# Fitting an antibody to a bacterial VOC family protein

A cysteine set between an isoleucine and a phenylalanine marks the last strand of the target, a bacterial VOC family protein. The binder is an antibody Fv whose heavy CDR-H3 loop starts out hydrogen-bonded along that strand.

Target: MFDNRKRYLKRGDTMLKSTVPYLFFNGQCKDALAFYSKVLNGEIKDTMTYGEANESVADDPNRIIHAQLEVDGNLFMLSDIPKDDDTMLQDRNVYICFRI

Starting binder: VH: QVQLVQSGAEVKKPGSSVKVSCKASGGTLSGYAVGWVRQAPGQGLEWVGSVLEVLRLRNYARKFQGRVTITADKSSNIAYMELTSLRFEDTAVYYCARGGESATSGVIIIGNYGTVVWGQGTTVTVSS VL: QSALTQPPSASGSPGQSVTISCTGTYNDVFKYGYVSWYQQHAGKVPKLMIFEDSERPSGVPDRFSGSKSGNTASLTVSGLQAEDEADYYCSSALYGFRALVFGGGTKLTVL

The predicted pose of the binder on its target:
């Protein structure tokens, strides 16, 4: 059982509020959303394209600037990088997003 | 304590370009989101765009489509905003800001927005 | 055409309370971000007054308070003082921190 006195002994100003996997794609985000939603029985919570948000940076306005998938109360964020740039996704297409 | 110092005022003709710099001291721009906000005389604050350079994520407000480029150079600790094809209505004070968002090897940090730091502003005047 | 709407003006007498609203132009405008409020006196740079909907930076008096419910955020200034006369802007991140938007601003007059 945690001691309530620890609430008065904050370990600094930073408190972890959430953790969310963030998946990055190079134009395949829409297909990935459909696949993960089907396979995991997930709910697509939101989807916004670059064309709907900010058209000036993306090669294809249909690329996804931001989307969310919820699977049994677990949140995932998904996005396409705005341009075909293999060096960003070379070794990494999954980031852990910490909100503090 | 991080401070952002911007380049000096600019007077430009219509159709030309301006490049405003934003240098951090007492801290780093590396890995952080850098944004630009402008304010025309007598008008409100307007987001121009931002970059999280480590992820090559660049987002520009629709109204600046095709005319704005925002970059950050980690080696010099300087961010830049370049606005091309200048118009009279681009006359404004341009502010840089270091956002609370940062990224590194496999991690994105969305920090609290109380850590956002603003530069002093750069006046850009477009006149003929 | 901002995604956030503020009244263009507000006023109150010294000692009174005034609430400035910030409303999304579509539902769920705030789902990915927290609201911040900025104060700007004429000729000065904007100053952060509220972040993360209701938090005050160090040095901001507690008579400035923020709240958010659904699609509307509010800044309340209680115990109005002459120096509170300024323009006030709300802002929010959109699309999972991929965009930032400001309201049009509210000019607060202290009568």
């Amino acid at each position: 059982m945690f001691d309530n006195r620890k609430r008065y002994l904050k370990r600094g100003d930073t408190m972890l509020k959430s953790t969310v996997p963030y998946l990055f794609f190079n134009g395949q985000c829409k297909d990935a959303l459909a696949f993960y939603s089907k396979v995991l029985n997930g709910e697509i919570k939101d989807t916004m394209t670059y064309g709907e948000a900010n058209e000036s940076v993306a090669d294809d306005p249909n690329r996804i600037i931001h989307a969310q998938l919820e699977v049994d109360g677990n949140l995932f964020m998904l996005s396409d990088i705005p341009k075909d740039d293999d060096t960003m996704l070379q070794d990494r297409n999954v980031y852990i997003c910490f909100r503090i | 304590q991080v401070q952002l110092v911007q380049s000096g005022a600019e007077v430009k003709k219509p159709g030309s370009s301006v490049k405003v710099s934003c240098k951090a001291s007492g801290g780093t721009l590396s890995g952080y989101a850098v944004g630009w906000v402008r304010q025309a005389p007598g008008q409100g604050l307007e987001w121009v765009g931002s970059v999280l350079e480590v992820l090559r994520l660049r987002n520009y407000a629709r109204k600046f489509q095709g005319r704005v480029t925002i970059t950050a150079d980690k080696s010099s600790n300087i961010a830049y905003m370049e606005l091309t094809s200048l118009r009279f209505e681009d006359t404004a004070v341009y502010y840089c800001a270091r956002g609370g968002e940062s990224a590194t090897s496999g991690v994105i940090i969305i920090g609290n927005y109380g850590t956002v730091v603003w530069g002093q502003g750069t006046t850009v005047t477009v006149s003929s | 055409q901002s995604a956030l709407t503020q009244p263009p003006s507000a006023s109150g007498s010294p000692g009174q309370s005034v609430t400035i609203s910030c409303t999304g132009t579509y539902n769920d405008v705030f789902k990915y971000g927290y609201v911040s409020w900025y104060q700007q006196h004429a000729g000065k740079v904007p100053k952060l007054m509220i972040f993360e909907d209701s938090e005050r930076p160090s040095g901001v008096p507690d008579r400035f308070s923020g709240s958010k419910s659904g699609n509307t955020a509010s800044l309340t200034v209680s115990g109005l003082q002459a120096e509170d006369e300024a323009d006030y802007y709300c802002s929010s991140a959109l699309y999972g921190f991929r965009a930032l938007v400001f309201g049009g601003g509210t000019k607060l007059t202290v009568l």

All structures and outcomes here are computed predictions, not measurements. Numbering runs sequentially along each chain. Binder residues are marked heavy or light, and unmarked ones belong to the target. Each variant is made from, and compared with, the template: the best design so far.

## Variant 1

Q: Heavy I110 packs against C97 and R99, while light R98 hydrogen-bonds to Y50, S79 and the I65 backbone. Before we order heavy I110W + light R98L, is it predicted to hurt binding?

A: Yes, predicted binding suffers, and the template stays. No reliable pose emerges. Leucine cannot make arginine's side-chain hydrogen bonds, a plausible cost, though tryptophan's bulk may also matter.

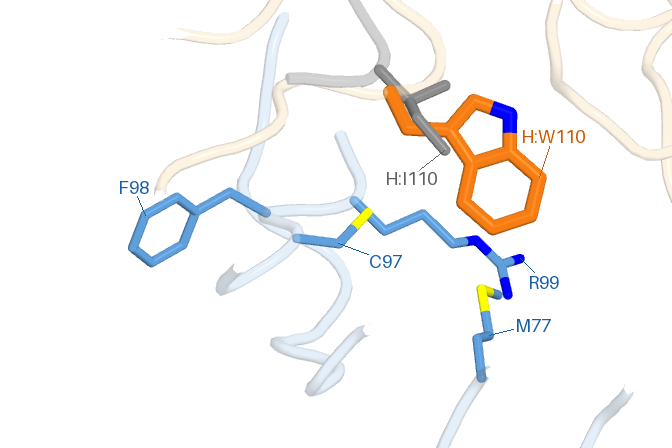
Heavy I110W near target C97 and R99, with the old side chain gray, the new one orange and target residues blue. The close-ups each come from a single predicted structure, whose polar contacts are dashed; the text follows the consensus of the predictions, so the two can differ.

## Variant 2

Q: Heavy S105 hydrogen-bonds to R92; heavy Y113 and light A99 have no steady contacts. Does heavy S105G + heavy Y113R + light A99F help or hurt?

A: It helps in the prediction, and all three changes enter the template. Light F99 packs against M48 and I65, heavy R113 grazes G12 and I100, and heavy G105 only brushes R92. Covering a hydrophobic patch with a ring is a likely gain, although no change is tested alone.

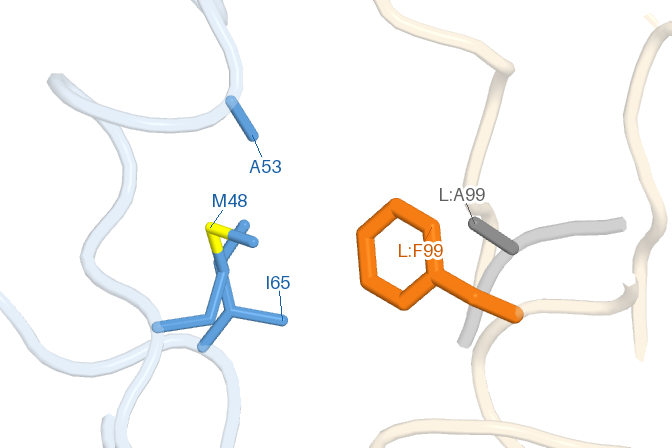
Light A99F beside target M48, A53 and I65.

## Variant 3

Q: Heavy I108 packs against Y95 and C97 and pairs its backbone with I96 and F98. Light K31 lies near K45 and forms a salt bridge with E70; light Y34 grazes R99. Does heavy I108W + light K31H + light Y34Q disrupt association?

A: Yes, predicted association is badly disrupted, so the template stands. The model finds no convincing pose. Tryptophan may be too large for the middle of the paired strand, but the other changes could contribute.

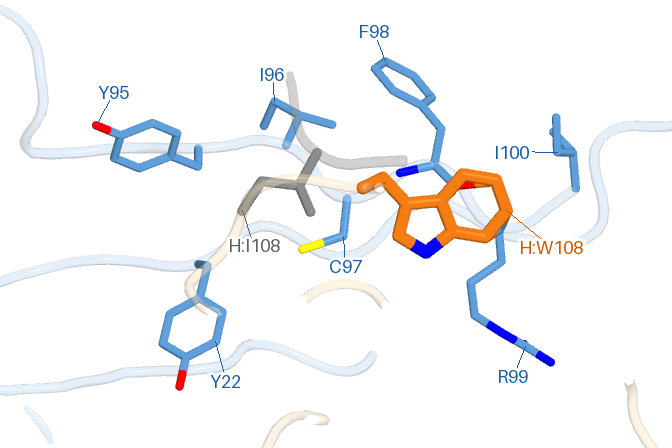
Heavy I108W among target Y22, Y95, C97 and F98.

## Variant 4

Q: Heavy N59 brushes target E55 and I65, and heavy G106 pairs its backbone with I96. Would heavy N59L + heavy G106Y make a stronger or weaker binder?

A: Much weaker, as predicted, and neither change is kept. With no dependable pose, the cause is uncertain; a large ring may crowd the start of the strand pairing.

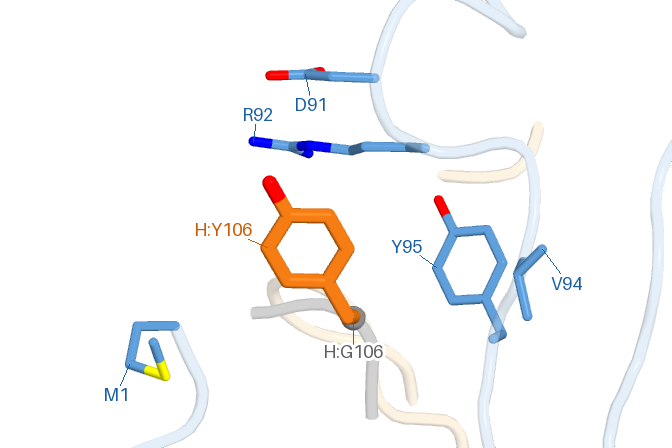
Heavy G106Y near target R92, V94 and Y95.

## Variant 5

Q: Heavy L55 rests on target Y95, heavy I110 on C97 and R99, and light Y95 on D46, T47, M48 and H66. Verdict on heavy L55F + heavy I110V + light Y95P?

A: Strongly detrimental in the model; the template is unchanged. The complex has no trustworthy pose. Proline removes a broad aromatic surface and constrains the CDR-L3 backbone, which could explain the loss, but three packing positions change at once.

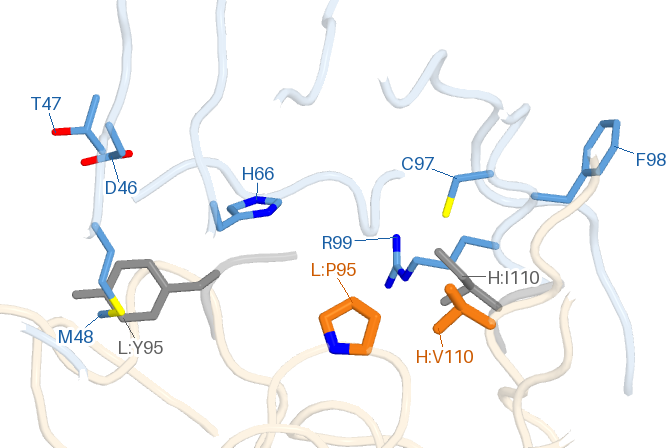
Heavy I110V and light Y95P with target M48, H66, C97 and R99.

## Variant 6

Q: Light Y95 lies against D46, T47, M48 and H66, and light F99 against M48 and I65. How does light Y95F + light F99A alter recognition?

A: Predicted recognition worsens sharply, and both changes are dropped. Light F95 keeps M48 and H66 and reaches A53, but leaves D46 and T47. Light A99 merely grazes target E55. Uncovering the hydrophobic patch probably costs something, as may losing the tyrosine hydroxyl.

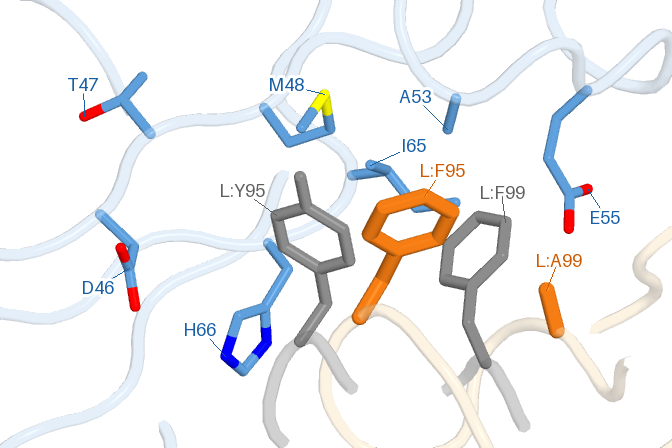
Light Y95F and light F99A with target D46, T47, M48 and I65.

## Variant 7

Q: Heavy R113 brushes G12 and I100, while light F99 covers M48 and I65. Should we expect heavy R113L + light F99I to hurt binding?

A: Yes, modelled binding declines, so the template holds. Heavy L113 makes no steady contact, and light I99 only skims M48. Hydrophobicity alone seems insufficient at light 99, where the ring reaches farther, though the missing arginine may also count.

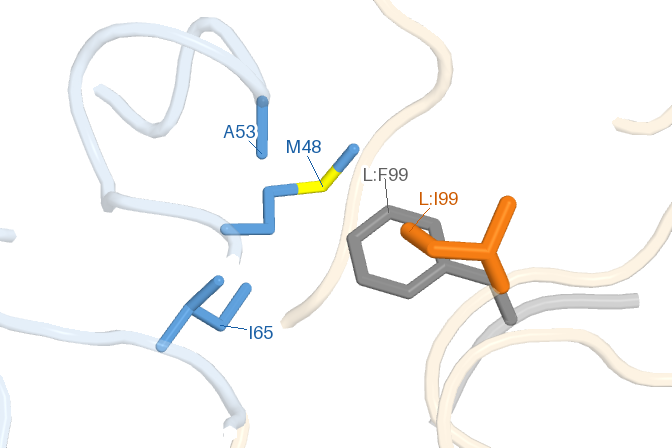
Light F99I beside target M48, A53 and I65.

## Variant 8

Q: Heavy G105 grazes R92, heavy I108 packs against Y95 and C97, and light E55 brushes K17. Does heavy G105S + heavy I108V + light E55R help or hurt?

A: It hurts greatly in the prediction, and nothing carries forward. No credible pose is found. Valine may underfill the space beside C97, and arginine puts positive charge near K17. Serine is a less likely culprit, since the starting binder docks with it.

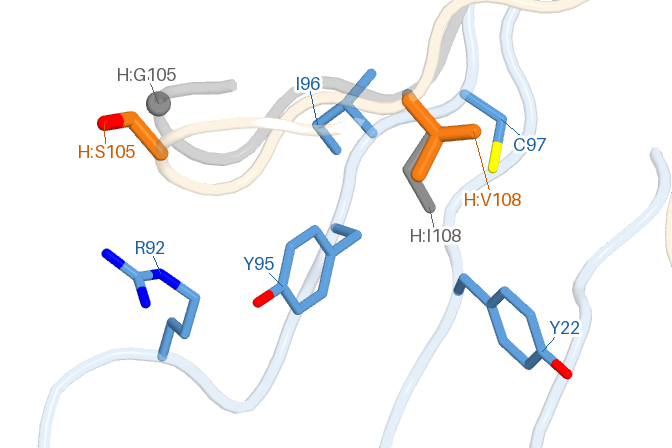
Heavy I108V and heavy G105S near target R92, Y95 and C97.

## Variant 9

Q: Heavy I110 contacts C97 and R99, heavy R113 skims G12 and I100, and light F99 covers M48 and I65. Does heavy I110V + heavy R113Y + light F99A disrupt association?

A: Yes, severely, according to the model; the template remains. The pose shifts, and neither heavy Y113 nor light A99 holds a steady contact. Heavy V110 keeps isoleucine's partners. Undoing two earlier changes probably matters, though valine may pack less fully.

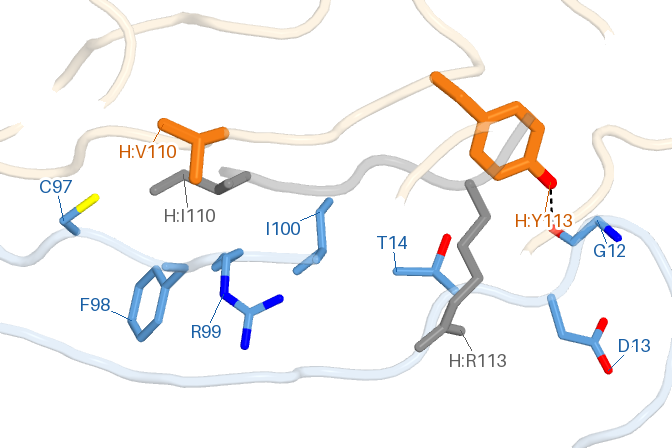
Heavy I110V and heavy R113Y near target G12, C97, R99 and I100.

## Variant 10

Q: Heavy N59 grazes target E55 and I65, and the light G96 backbone hydrogen-bonds to H66 and Q68. Would heavy N59G + light G96N bind more strongly or more weakly?

A: Far more weakly, by prediction, and both are discarded. Light N96 hydrogen-bonds to Y22 and the I65 backbone, while heavy G59 makes only glancing contacts. The pose moves, and heavy R62 and heavy Q65 lose contacts around E52 to E55. Accommodating a side chain at light 96 may displace the binder.

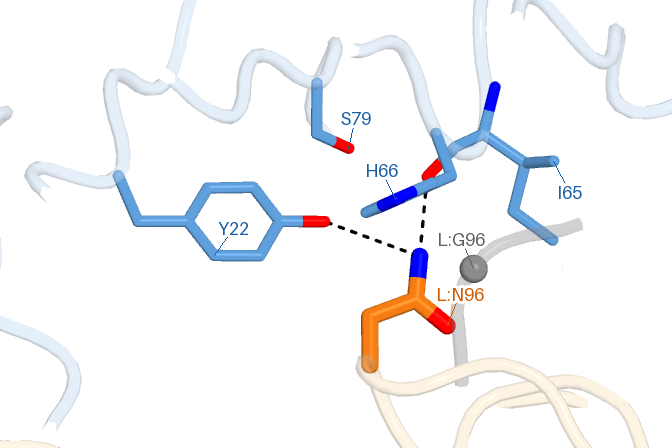
Light G96N near target Y22, I65 and H66, with the old binder laid onto the new pose.

## Variant 11

Q: Heavy G106 pairs its backbone with I96, and heavy T115 has no steady contact. Verdict on heavy G106N + heavy T115S?

A: Beneficial in the model, and both join the template. Heavy N106 preserves the pairing, and heavy S115 stays clear of the target. Heavy R113 gains backbone bonding with I100, although salt bridges to K17 and E70 disappear. Asparagine may steady the loop by being less flexible than glycine, but the contacts do not settle which change helps.

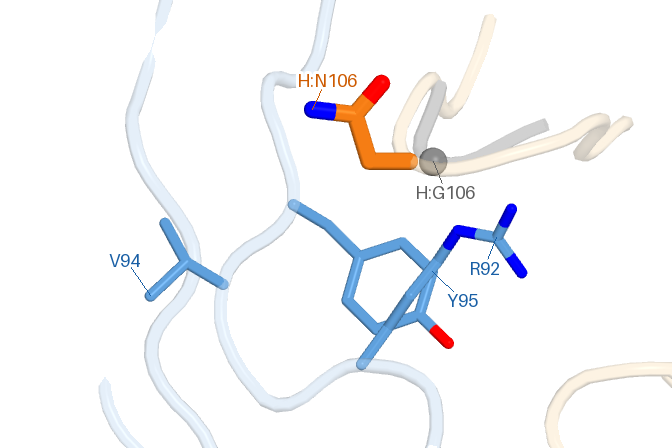
Heavy G106N near target R92, V94 and Y95.

## Variant 12

Q: Light Y34 packs against R99, and the light G96 backbone hydrogen-bonds to H66. How does light Y34F + light G96D alter recognition?

A: Modelled recognition worsens, leaving the template in place. Light F34 still rests on R99, but light D96 only grazes H66. The pose shifts, costing hydrogen bonds to target E52 and E55. As with asparagine, this suggests that light 96 accommodates a side chain poorly.

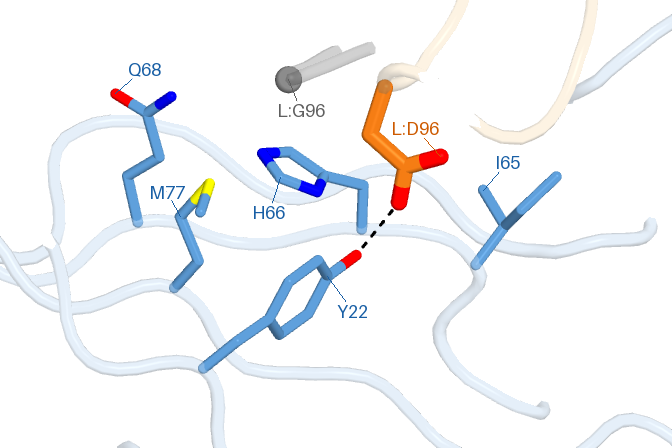
Light G96D near target Y22, H66 and Q68.

## Variant 13

Q: Heavy R58 brushes target E55, heavy I110 packs against C97 and R99, and light Y34 against R99. Before we order heavy R58H + heavy I110W + light Y34D, is it expected to hurt binding?

A: Yes, predicted binding suffers, and none is retained. Heavy W110 reaches V20, L75 and M77, light D34 forms salt bridges with K17 and R99, and heavy H58 remains peripheral. However, the pose shifts, and heavy N112 and heavy R113 lose backbone bonds to I100. The new contacts may not repay that rearrangement.

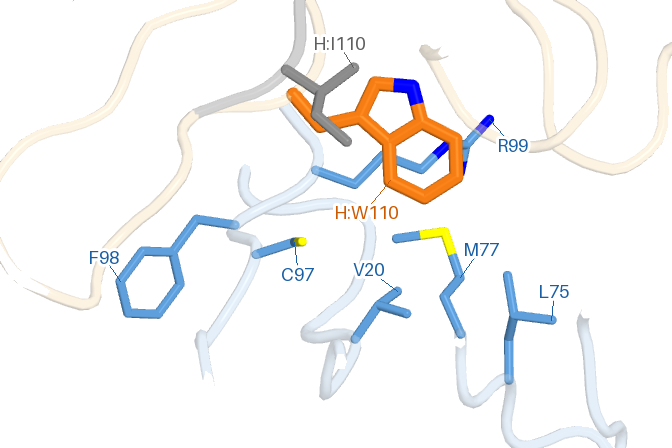
Heavy I110W among target V20, L75, M77 and R99.

## Variant 14

Q: Heavy A33 has no steady contact, and heavy G111 grazes I100. Does heavy A33L + heavy G111D help or hurt?

A: It helps, the model predicts, and both enter the template. Heavy D111 packs against I100, while heavy L33 stays off the target. Light E52 regains its salt bridge with K17. Heavy N112 and heavy R113 lose their I100 backbone bonds here too, so those appear dispensable. The loop may be better supported, but the contacts leave the cause open.

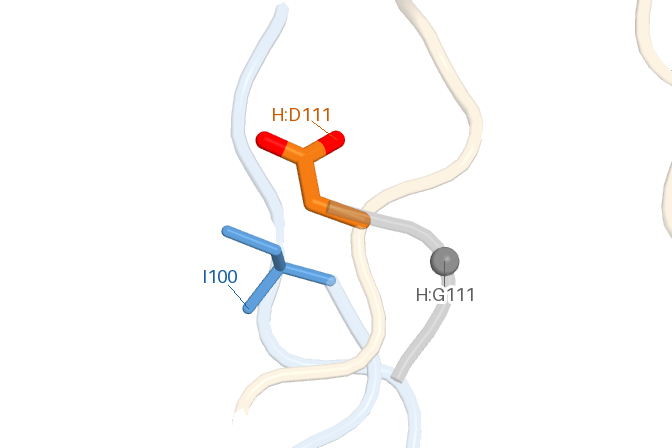
Heavy G111D beside target I100.

## Variant 15

Q: Heavy I110 pairs its backbone with F98 and I100; both it and light Y34 pack against R99. Does heavy I110V + light Y34G disrupt association?

A: Yes, predicted association is greatly weakened, and the template stays. Heavy V110 keeps the same partners, whereas light G34 hardly reaches R99. Losing the ring against arginine is a likely cost, although every variant carrying heavy V110 fares very poorly.

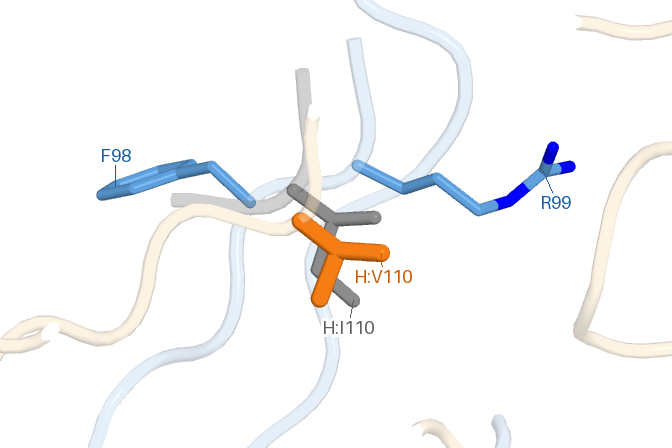
Heavy I110V beside target F98 and R99.

## The resulting design

The best design is variant 14, with a confidently modelled interface and a predicted outcome far better than the start. It carries heavy A33L + S105G + G106N + G111D + Y113R + T115S and light A99F.

Final binder: VH: QVQLVQSGAEVKKPGSSVKVSCKASGGTLSGYLVGWVRQAPGQGLEWVGSVLEVLRLRNYARKFQGRVTITADKSSNIAYMELTSLRFEDTAVYYCARGGESATGNVIIIDNRGSVVWGQGTTVTVSS VL: QSALTQPPSASGSPGQSVTISCTGTYNDVFKYGYVSWYQQHAGKVPKLMIFEDSERPSGVPDRFSGSKSGNTASLTVSGLQAEDEADYYCSSALYGFRFLVFGGGTKLTVL

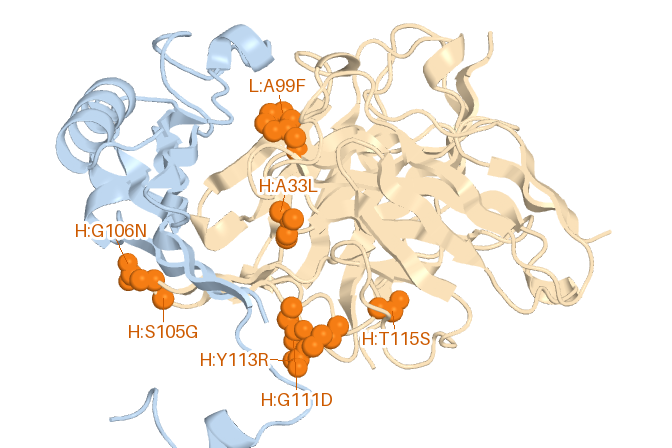
The whole final complex, with the target pale blue, the binder pale orange and side chains that differ from the start as orange spheres.

## What the target wants

The predictions favor a CDR-H3 that pairs its backbone with target I96, F98 and I100, with valine at heavy 107 and isoleucines at heavy 108 to 110 packing along that strand. Polar residues suit the flanks: heavy N106 also hydrogen-bonds to the V94 backbone, heavy D111 meets I100, and heavy R113 reaches D13 and T14.

On the light chain, they favor aromatics: light Y95 and light F99 over the M48, I65 and H66 surface, light F97 on Y22, and light Y34 on R99. Light R98 supplies hydrogen bonds to Y22, S79 and the I65 backbone, and light E52 offers negative charge to K17 and R99.

The predictions disfavor tryptophan or valine at heavy 108 and 110, tyrosine at heavy 106, asparagine or aspartate at light 96, and losing the ring at light 34, 95 or 99. Because changes always come in groups, each single-position preference remains an inference.